Substitutions in an antibody Fv against a FlbD family protein

The target was a flagellar FlbD family protein from Enterobacteriaceae.

Target sequence: MKAIIKLSKRATIEKQGKYGWESESIYEPIFINVDRIETFYFAGLTLIKLASGDRVEVRETPEEIIALLEGEVAA

Starting Fv, numbered sequentially along each chain: VH: QVQLQESGPGLVAPSQSLSITCTVSGFSITRKLFNWVRQPPGKGLEWLGMIWPKGAVNYNSALKSRLSISKDNSKSQVFLKMNSLHTDDTARYYCARIKGLNLAYWGQGTTLTVSS VL: DIVLTQSPASLSASVGETVTITCRASGNIYNFLAWYQQKQGKSPQLLVYYANNLADGVPSRFSGSGSGTQYSLKINSLQPDDFGSYYCQHSYNYPWTFGGGTKLEIK

A model of the two together, with the target as the first chain:
């Protein structure tokens, strides 16, 4: 059985601003099968290593993601 | 109640291998994260590693070449294996389950003595 | 690897006193620091998580503080049940590591 969780993936947009080239972070929904998550840790954002070898930066904390993986409701 | 119970051989000769089992009751281990921690007599705690739900493992850097952590979801068991034992591996070995990023639930531990 | 240095290594104090145990990290751990209490012959128990949050059931005379690389555990009005060993532990990145421990003994 697969479980899908929704996380907030960081994406960087580059655009022409008043002072030249500017980078901006936005957060997009990403739906991840929990079975594809290998590991993760915090480094400013949460860095998730997926089974594919891809890495995703998300706004959710490691503690929040562990709760989602475990399917537990906080008491 | 969460229950974690470690079991192992108790006494092992140097150069042999160790196998310790953490048996879990009261819940499914499939989506849980488990840690192994050891404590030599009269000394501090040493983190050995953490197994993730899909089986990936983060290991203690100094011991990585000798450690293997695995699990069997259908048996509700988590395993610690260590080869090339020496007397410095004498310790109490604990399994622990996290809540958040914290070792919130501990077994009672099982003692390993490495001696000829 | 991040090394946690606890001080003091041992400490004698009387019931009713206030003590402070420190934990210094070799790099920023962003408050991903926990404190554990271990009474002789028992498994460790979580006291404090994320630097300053008390675990369930922990008396308010315990408090955690700090940030960056410097963290402390304070115990006000020591009780007989507080004597034992205390460990800090970071969960910032891998590997996780414990401090060397502080043994708190009755004077």
């Amino acid at each position: 059985m697969k479980a899908i969780i929704k996380l907030s993936k960081r994406a960087t947009i580059e655009k022409q601003g008043k002072y030249g080239w500017e980078s901006e972070s936005i957060y997009e929904p990403i739906f991840i099968n929990v079975d594809r998550i290998e590991t993760f840790y915090f480094a400013g954002l949460t860095l998730i290593k997926l089974a594919s070898g891809d890495r995703v930066e998300v706004r959710e904390t490691p503690e929040e993601i562990i709760a989602l993986l475990e399917g537990e409701v906080a008491a | 109640q969460v229950q974690l119970q470690e079991s192992g051989p108790g006494l092992v000769a140097p150069s042999q291998s160790l196998s310790i089992t953490c048996t879990v009751s009261g819940f499914s281990i499939t989506r849980k994260l488990f840690n192994w921690v050891r404590q030599p007599p009269g000394k501090g705690l040493e983190w050995l590693g953490m197994i993730w739900p899909k089986g990936a493992v983060n290991y203690n850097s100094a011991l990585k070449s000798r450690l293997s952590i695995s699990k069997d979801n259908s048996k509700s068991q988590v395993f610690l294996k260590m080869n090339s034992l020496h007397t410095d591996d004498t310790a109490r070995y604990y399994c622990a389950r996290i809540k958040g990023l914290n070792l919130a639930y501990w077994g009672q531990g099982t003692t390993l003595t490495v001696s000829s | 690897d991040i090394v946690l240095t606890q001080s003091p290594a041992s400490l004698s104090a009387s019931v009713g006193e206030t003590v402070t145990i420190t934990c210094r990290a070799s790099g920023n751990i962003y408050n991903f620091l926990a404190w554990y209490q271990q009474k002789q012959g028992k498994s460790p128990q979580l006291l404090v998580y994320y630097a300053n949050n008390l675990a369930d059931g922990v008396p308010s005379r315990f408090s955690g503080s700090g940030s960056g690389t410097q963290y402390s555990l304070k115990i006000n009005s020591l009780q007989p049940d507080d004597f034992g060993s205390y460990y800090c532990q970071h969960s910032y990145n891998y590997p996780w590591t414990f401090g060397g421990g502080t043994k708190l003994e009755i004077k």

All structures and binding outcomes described here were predicted by computation, not measured.

Design 1. The VL N93Q+Y94F variant was predicted to bind the target less strongly than the starting Fv, which remained the working design. VL N93 had grazed target Y41, while VL Y94 had rested against that ring and hydrogen-bonded to the target F40 backbone. Phenylalanine cannot make this bond, but the variant had no reliable pose, so the cause stayed uncertain.

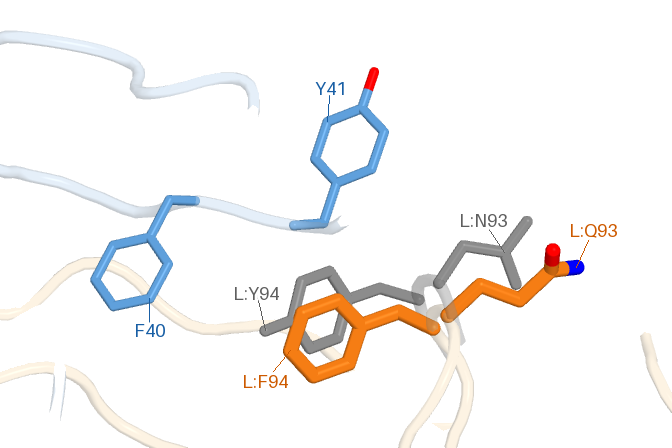
VL N93Q+Y94F near target F40 and Y41, with old side chains gray, new ones orange and target residues blue. These views use one predicted model apiece and draw its polar contacts as dashes; only those that persist from model to model count as bonds in the text.

Design 2. Swapping in VL F32R made the Fv a stronger predicted binder. The phenylalanine had lain against target F42, whereas arginine formed a salt bridge with target E63. Elsewhere, VH R31 gained a salt bridge with target D35 and VL Y94 lost its backbone hydrogen bond. The new charge pairs probably outweighed the losses, and this became the working design.

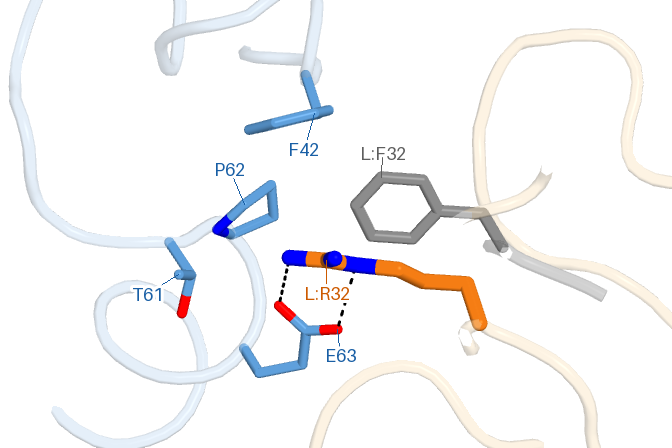
VL F32R with target F42, T61, P62 and E63.

Design 3. Calculations indicated that VH R31M+A56K disfavored complex formation, and the pair was dropped. VH R31 had touched target V34, hydrogen-bonded to the target M1 backbone and paired with target D35, while VH A56 had only brushed target E38 and T39. Methionine cannot replace arginine's polar interactions, but without a dependable pose neither substitution could be blamed.

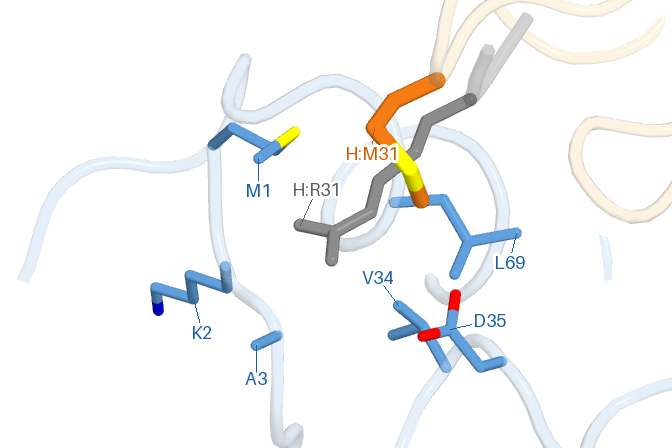
VH R31M with target M1, V34, D35 and L69.

Design 4. The VL D56R variant was predicted to bind about as strongly as the working design and was not kept. Neither side chain made steady contact with the target, which probably explained why reversing the charge mattered so little.

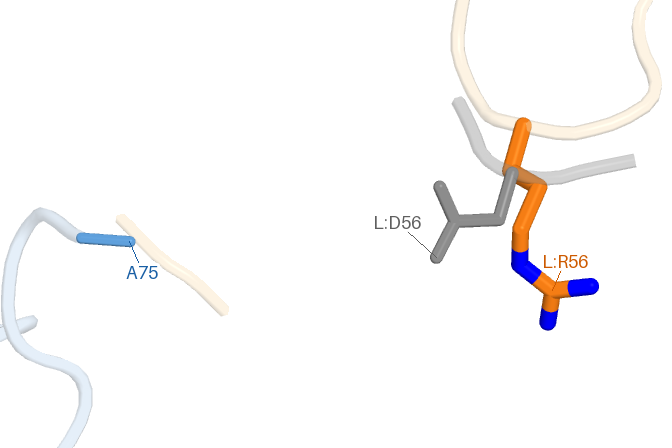
VL D56R with target A75.

Design 5. Introducing VH W52Y + VL R32Y left a roughly equal predicted binder, so the working design stood. VH Y52 kept tryptophan's packing against target E38, T39 and F40 and added a hydrogen bond to the F40 backbone. VL Y32 gave up the salt bridge to target E63 for a faint contact with target T61. A gain and a loss may have cancelled.

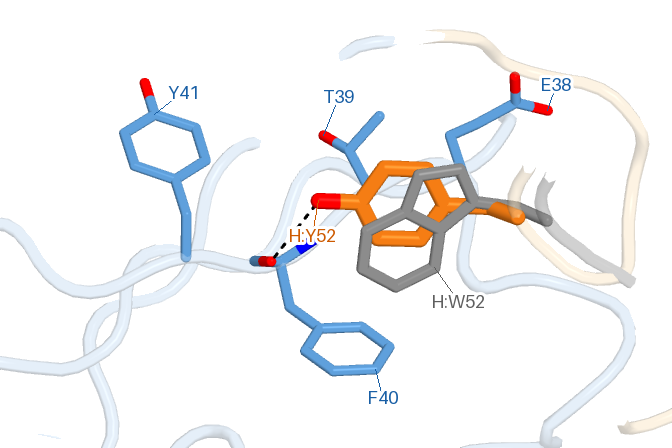
VH W52Y with target E38, T39, F40 and Y41.

Design 6. On its own, VH W52Y was calculated to favor complex formation, and it entered the working design. Tyrosine again covered target E38 to F40 and bonded to the F40 backbone. An exposed strand can offer both a surface for a ring and a backbone partner for a hydroxyl. Comparison with design 5 implied that VL R32Y had masked this benefit.

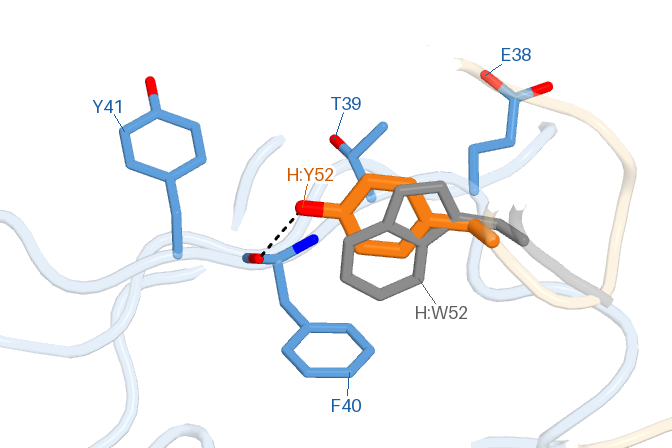
VH W52Y beside target residues E38 to Y41.

Design 7. The VL N53K+Y94F variant was predicted to bind more strongly, and both substitutions were carried forward. VL position 53 had no steady target contact before or after, and VL F94 lay against target Y41 as tyrosine had. VH L33 replaced VH I98 against target I66. The VL Y94 hydroxyl had lost its bond in design 2 and was perhaps now dispensable, but the contacts did not show which substitution helped.

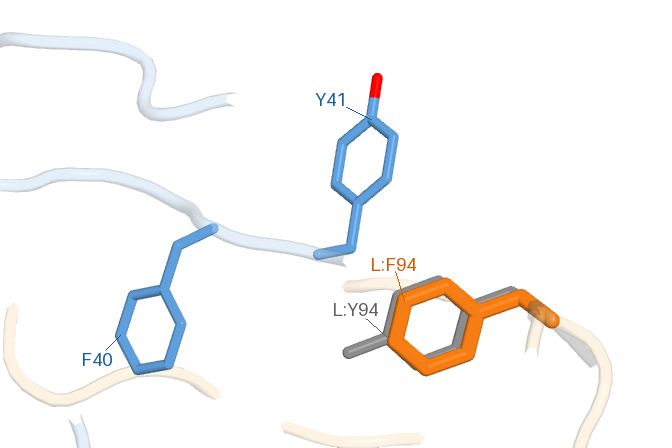
VL Y94F with target F40 and Y41.

Design 8. Swapping in VH K54N gave a weaker predicted binder, so lysine stayed. It had packed against target D35, which the shorter, neutral asparagine scarcely reached. The pose shifted, separating VH R31 from target V34 and VH L33 from target F40 and I66. A long, positive side chain beside the aspartate may have helped seat the heavy-chain loops.

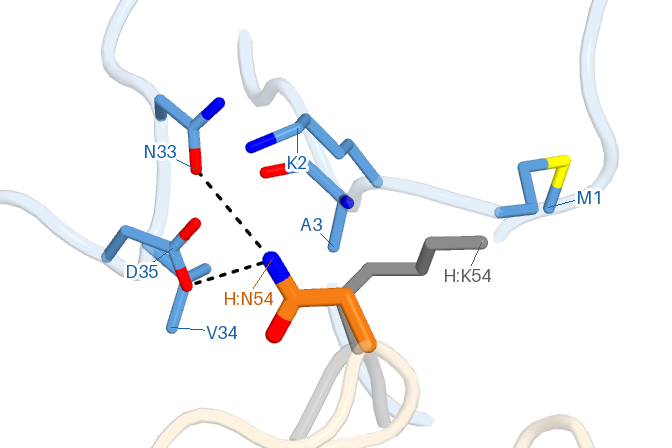
VH K54N near target N33, V34 and D35, with the old binder laid onto the new pose.

Design 9. Calculations indicated that VL R32Y+F94E disfavored the complex, and neither substitution was kept. VL Y32 met target F42 but lost the salt bridge to target E63, while VL E94 only skimmed target F40 and Y41. Contact with target I66 passed back from VH L33 to VH I98. Losing either the charge pair or the aromatic packing against target Y41 could have been responsible.

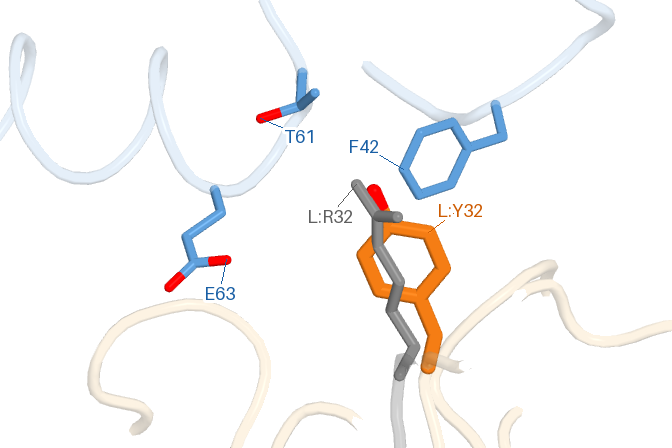
VL R32Y with target F42, T61 and E63.

Design 10. The VL Y92F variant was expected to bind about as well as the working design, which stayed unchanged. Both rings rested against target F42, and VH I98 regained contact with target I66. The hydroxyl at VL position 92 apparently contributed little.

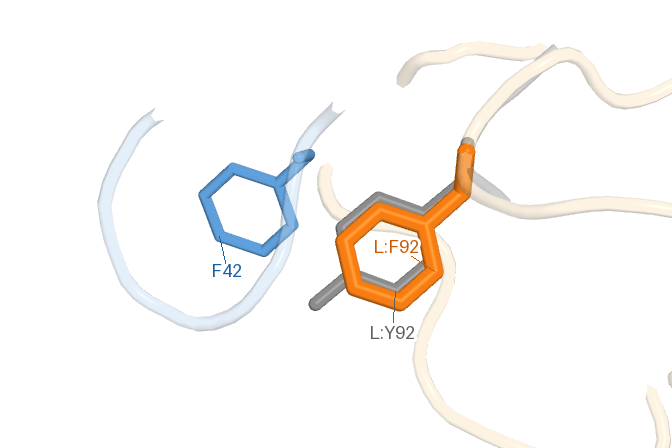
VL Y92F with target F42.

Design 11. Introducing VH P53Q + VL R32E left a far weaker predicted binder, which was discarded. VH P53 had grazed target L69, whereas glutamine packed against it and hydrogen-bonded to the backbone of target V34 and I37. VL E32, however, lost steady target contact, and VH L33 left target F40, although VH I98 reached target I66. Replacing target E63's positive partner with a like charge plausibly outweighed the new bonds, though the substitutions were not tested separately.

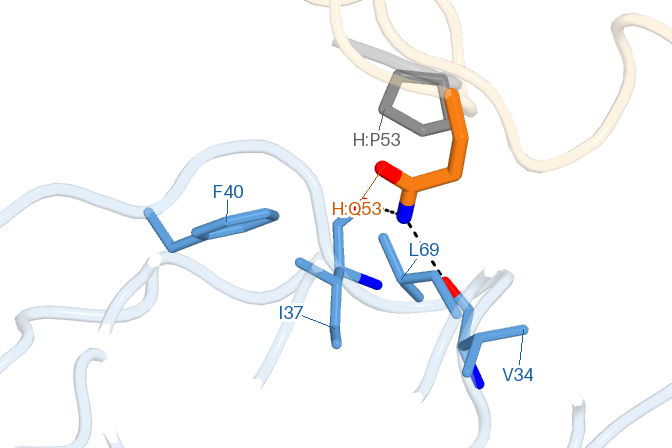
VH P53Q with target V34, I37, F40 and L69.

Design 12. VH Y52F was calculated to disfavor complex formation strongly, so tyrosine was retained. Phenylalanine still covered target E38 to F40 but could not bond to the F40 backbone. VH R31 lost target V34 and VH L33 lost target F40 and I66, while other residues gained packing on target F42 and I66. Unlike the hydroxyl removed in design 10, this one appeared to anchor its surroundings.

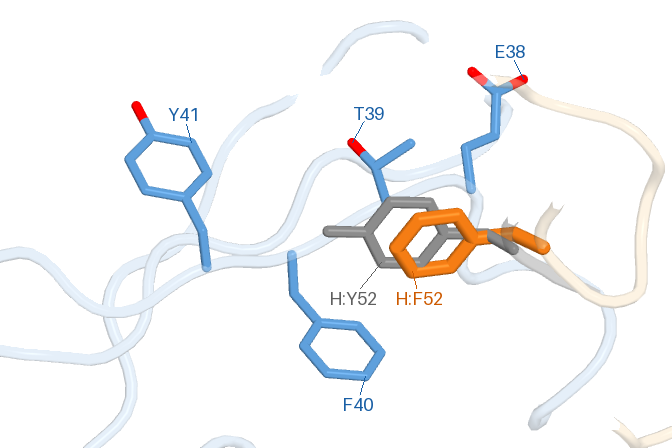
VH Y52F with target E38, T39, F40 and Y41.

Design 13. The VH P53E + VL R32K variant was predicted to bind far less strongly and was set aside. It yielded no trustworthy pose, leaving unknown the fate of proline's light contact with target L69 and arginine's bridge to target E63. Glutamate might have been repelled by target D35, or lysine might have lacked arginine's reach.

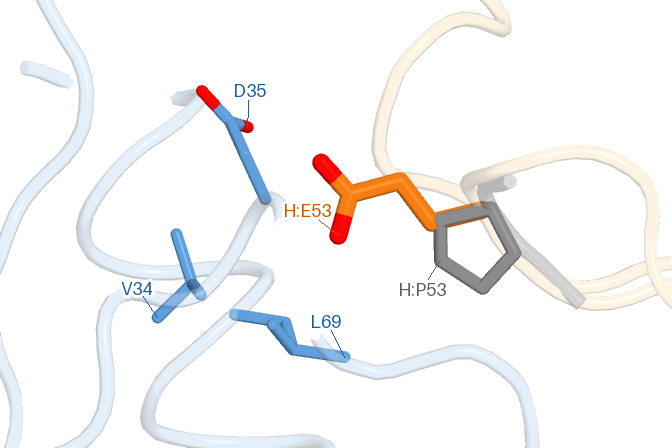
VH P53E with target V34, D35 and L69.

Design 14. Swapping in VL F94L weakened predicted binding, and phenylalanine stayed. Leucine still contacted target Y41, but VH R31 lost target V34 and VH L33 lost target I66. A flat ring may have supported the overall fit better than a branched side chain.

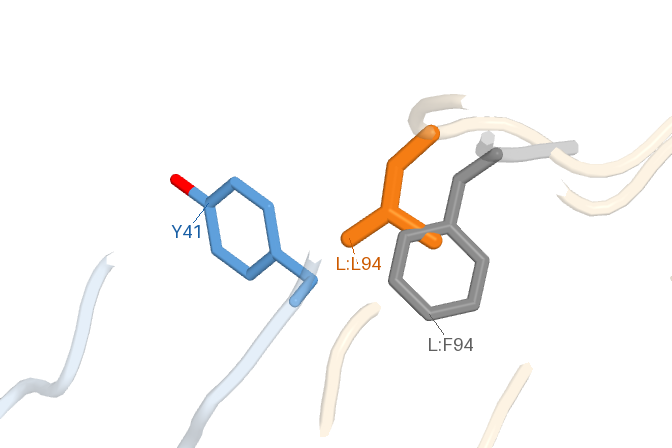
VL F94L with target Y41.

Design 15. Calculations indicated that VH P53H + VL Y30G favored complex formation, and both joined the working design. Where proline had only brushed target L69, histidine packed against target I37 and L69 and hydrogen-bonded to the backbone of target V34 and I37. VL position 30 had no steady contact before or after. VL R32 gained packing on target F42, while VH L33 lost target F40 and VH Y52 lost target E38. The new backbone bonds resembled those in design 11 and may have paid off with VL R32 retained, but neither substitution was isolated.

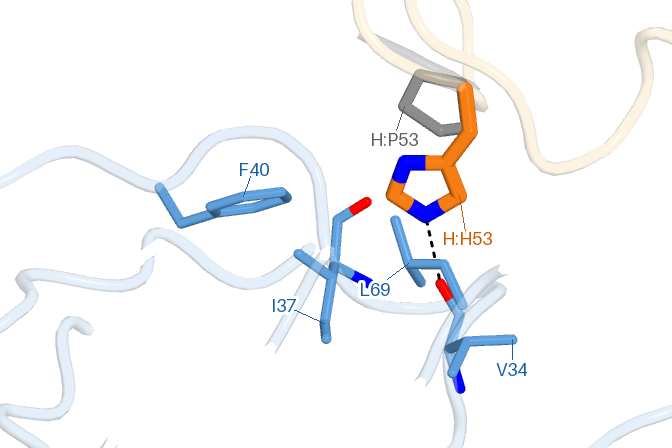
VH P53H with target V34, I37, F40 and L69.

Design 15 was the best overall, carrying VH W52Y+P53H and VL Y30G+F32R+N53K+Y94F. It was predicted to bind far better than the starting Fv, with moderate confidence in the modelled interface.

Final sequence: VH: QVQLQESGPGLVAPSQSLSITCTVSGFSITRKLFNWVRQPPGKGLEWLGMIYHKGAVNYNSALKSRLSISKDNSKSQVFLKMNSLHTDDTARYYCARIKGLNLAYWGQGTTLTVSS VL: DIVLTQSPASLSASVGETVTITCRASGNIGNRLAWYQQKQGKSPQLLVYYANKLADGVPSRFSGSGSGTQYSLKINSLQPDDFGSYYCQHSYNFPWTFGGGTKLEIK

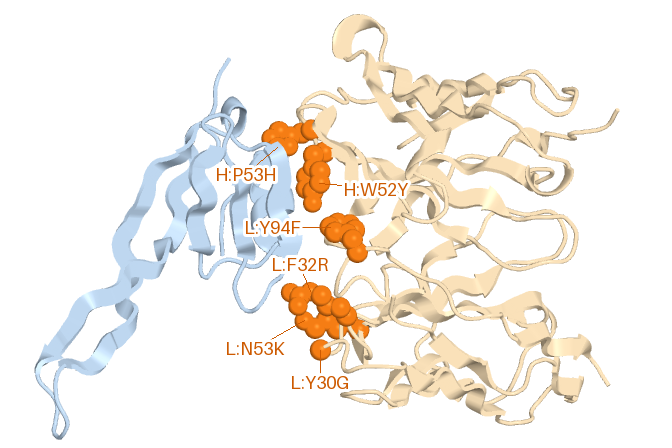
The whole final complex, with the target pale blue, the binder pale orange and side chains that differ from the start as orange spheres.

The predictions favored a binder that combined packing with well-placed polar groups. The clearest preferences were tyrosine at VH 52, bonding to the target F40 backbone, and arginine at VL 32, pairing with target E63. Lysine was preferred at VH 54 beside target D35, as was an aromatic ring at VL 94 against target Y41, while either tyrosine or phenylalanine served at VL 92 against target F42. Support for histidine at VH 53 and arginine at VH 31, both near target V34 and L69, came only from paired substitutions. Untested positions completed the interface: hydrophobic VH L33, I98 and L101 covered the target helix from P62 to I66, and basic VH K32 and R97 met target E70.

The predictions argued against removing the VH Y52 hydroxyl, shortening VH K54 to asparagine or giving up the ring at VL 94. They also disfavored every pair that put glutamate at VH 53, VL 32 or VL 94.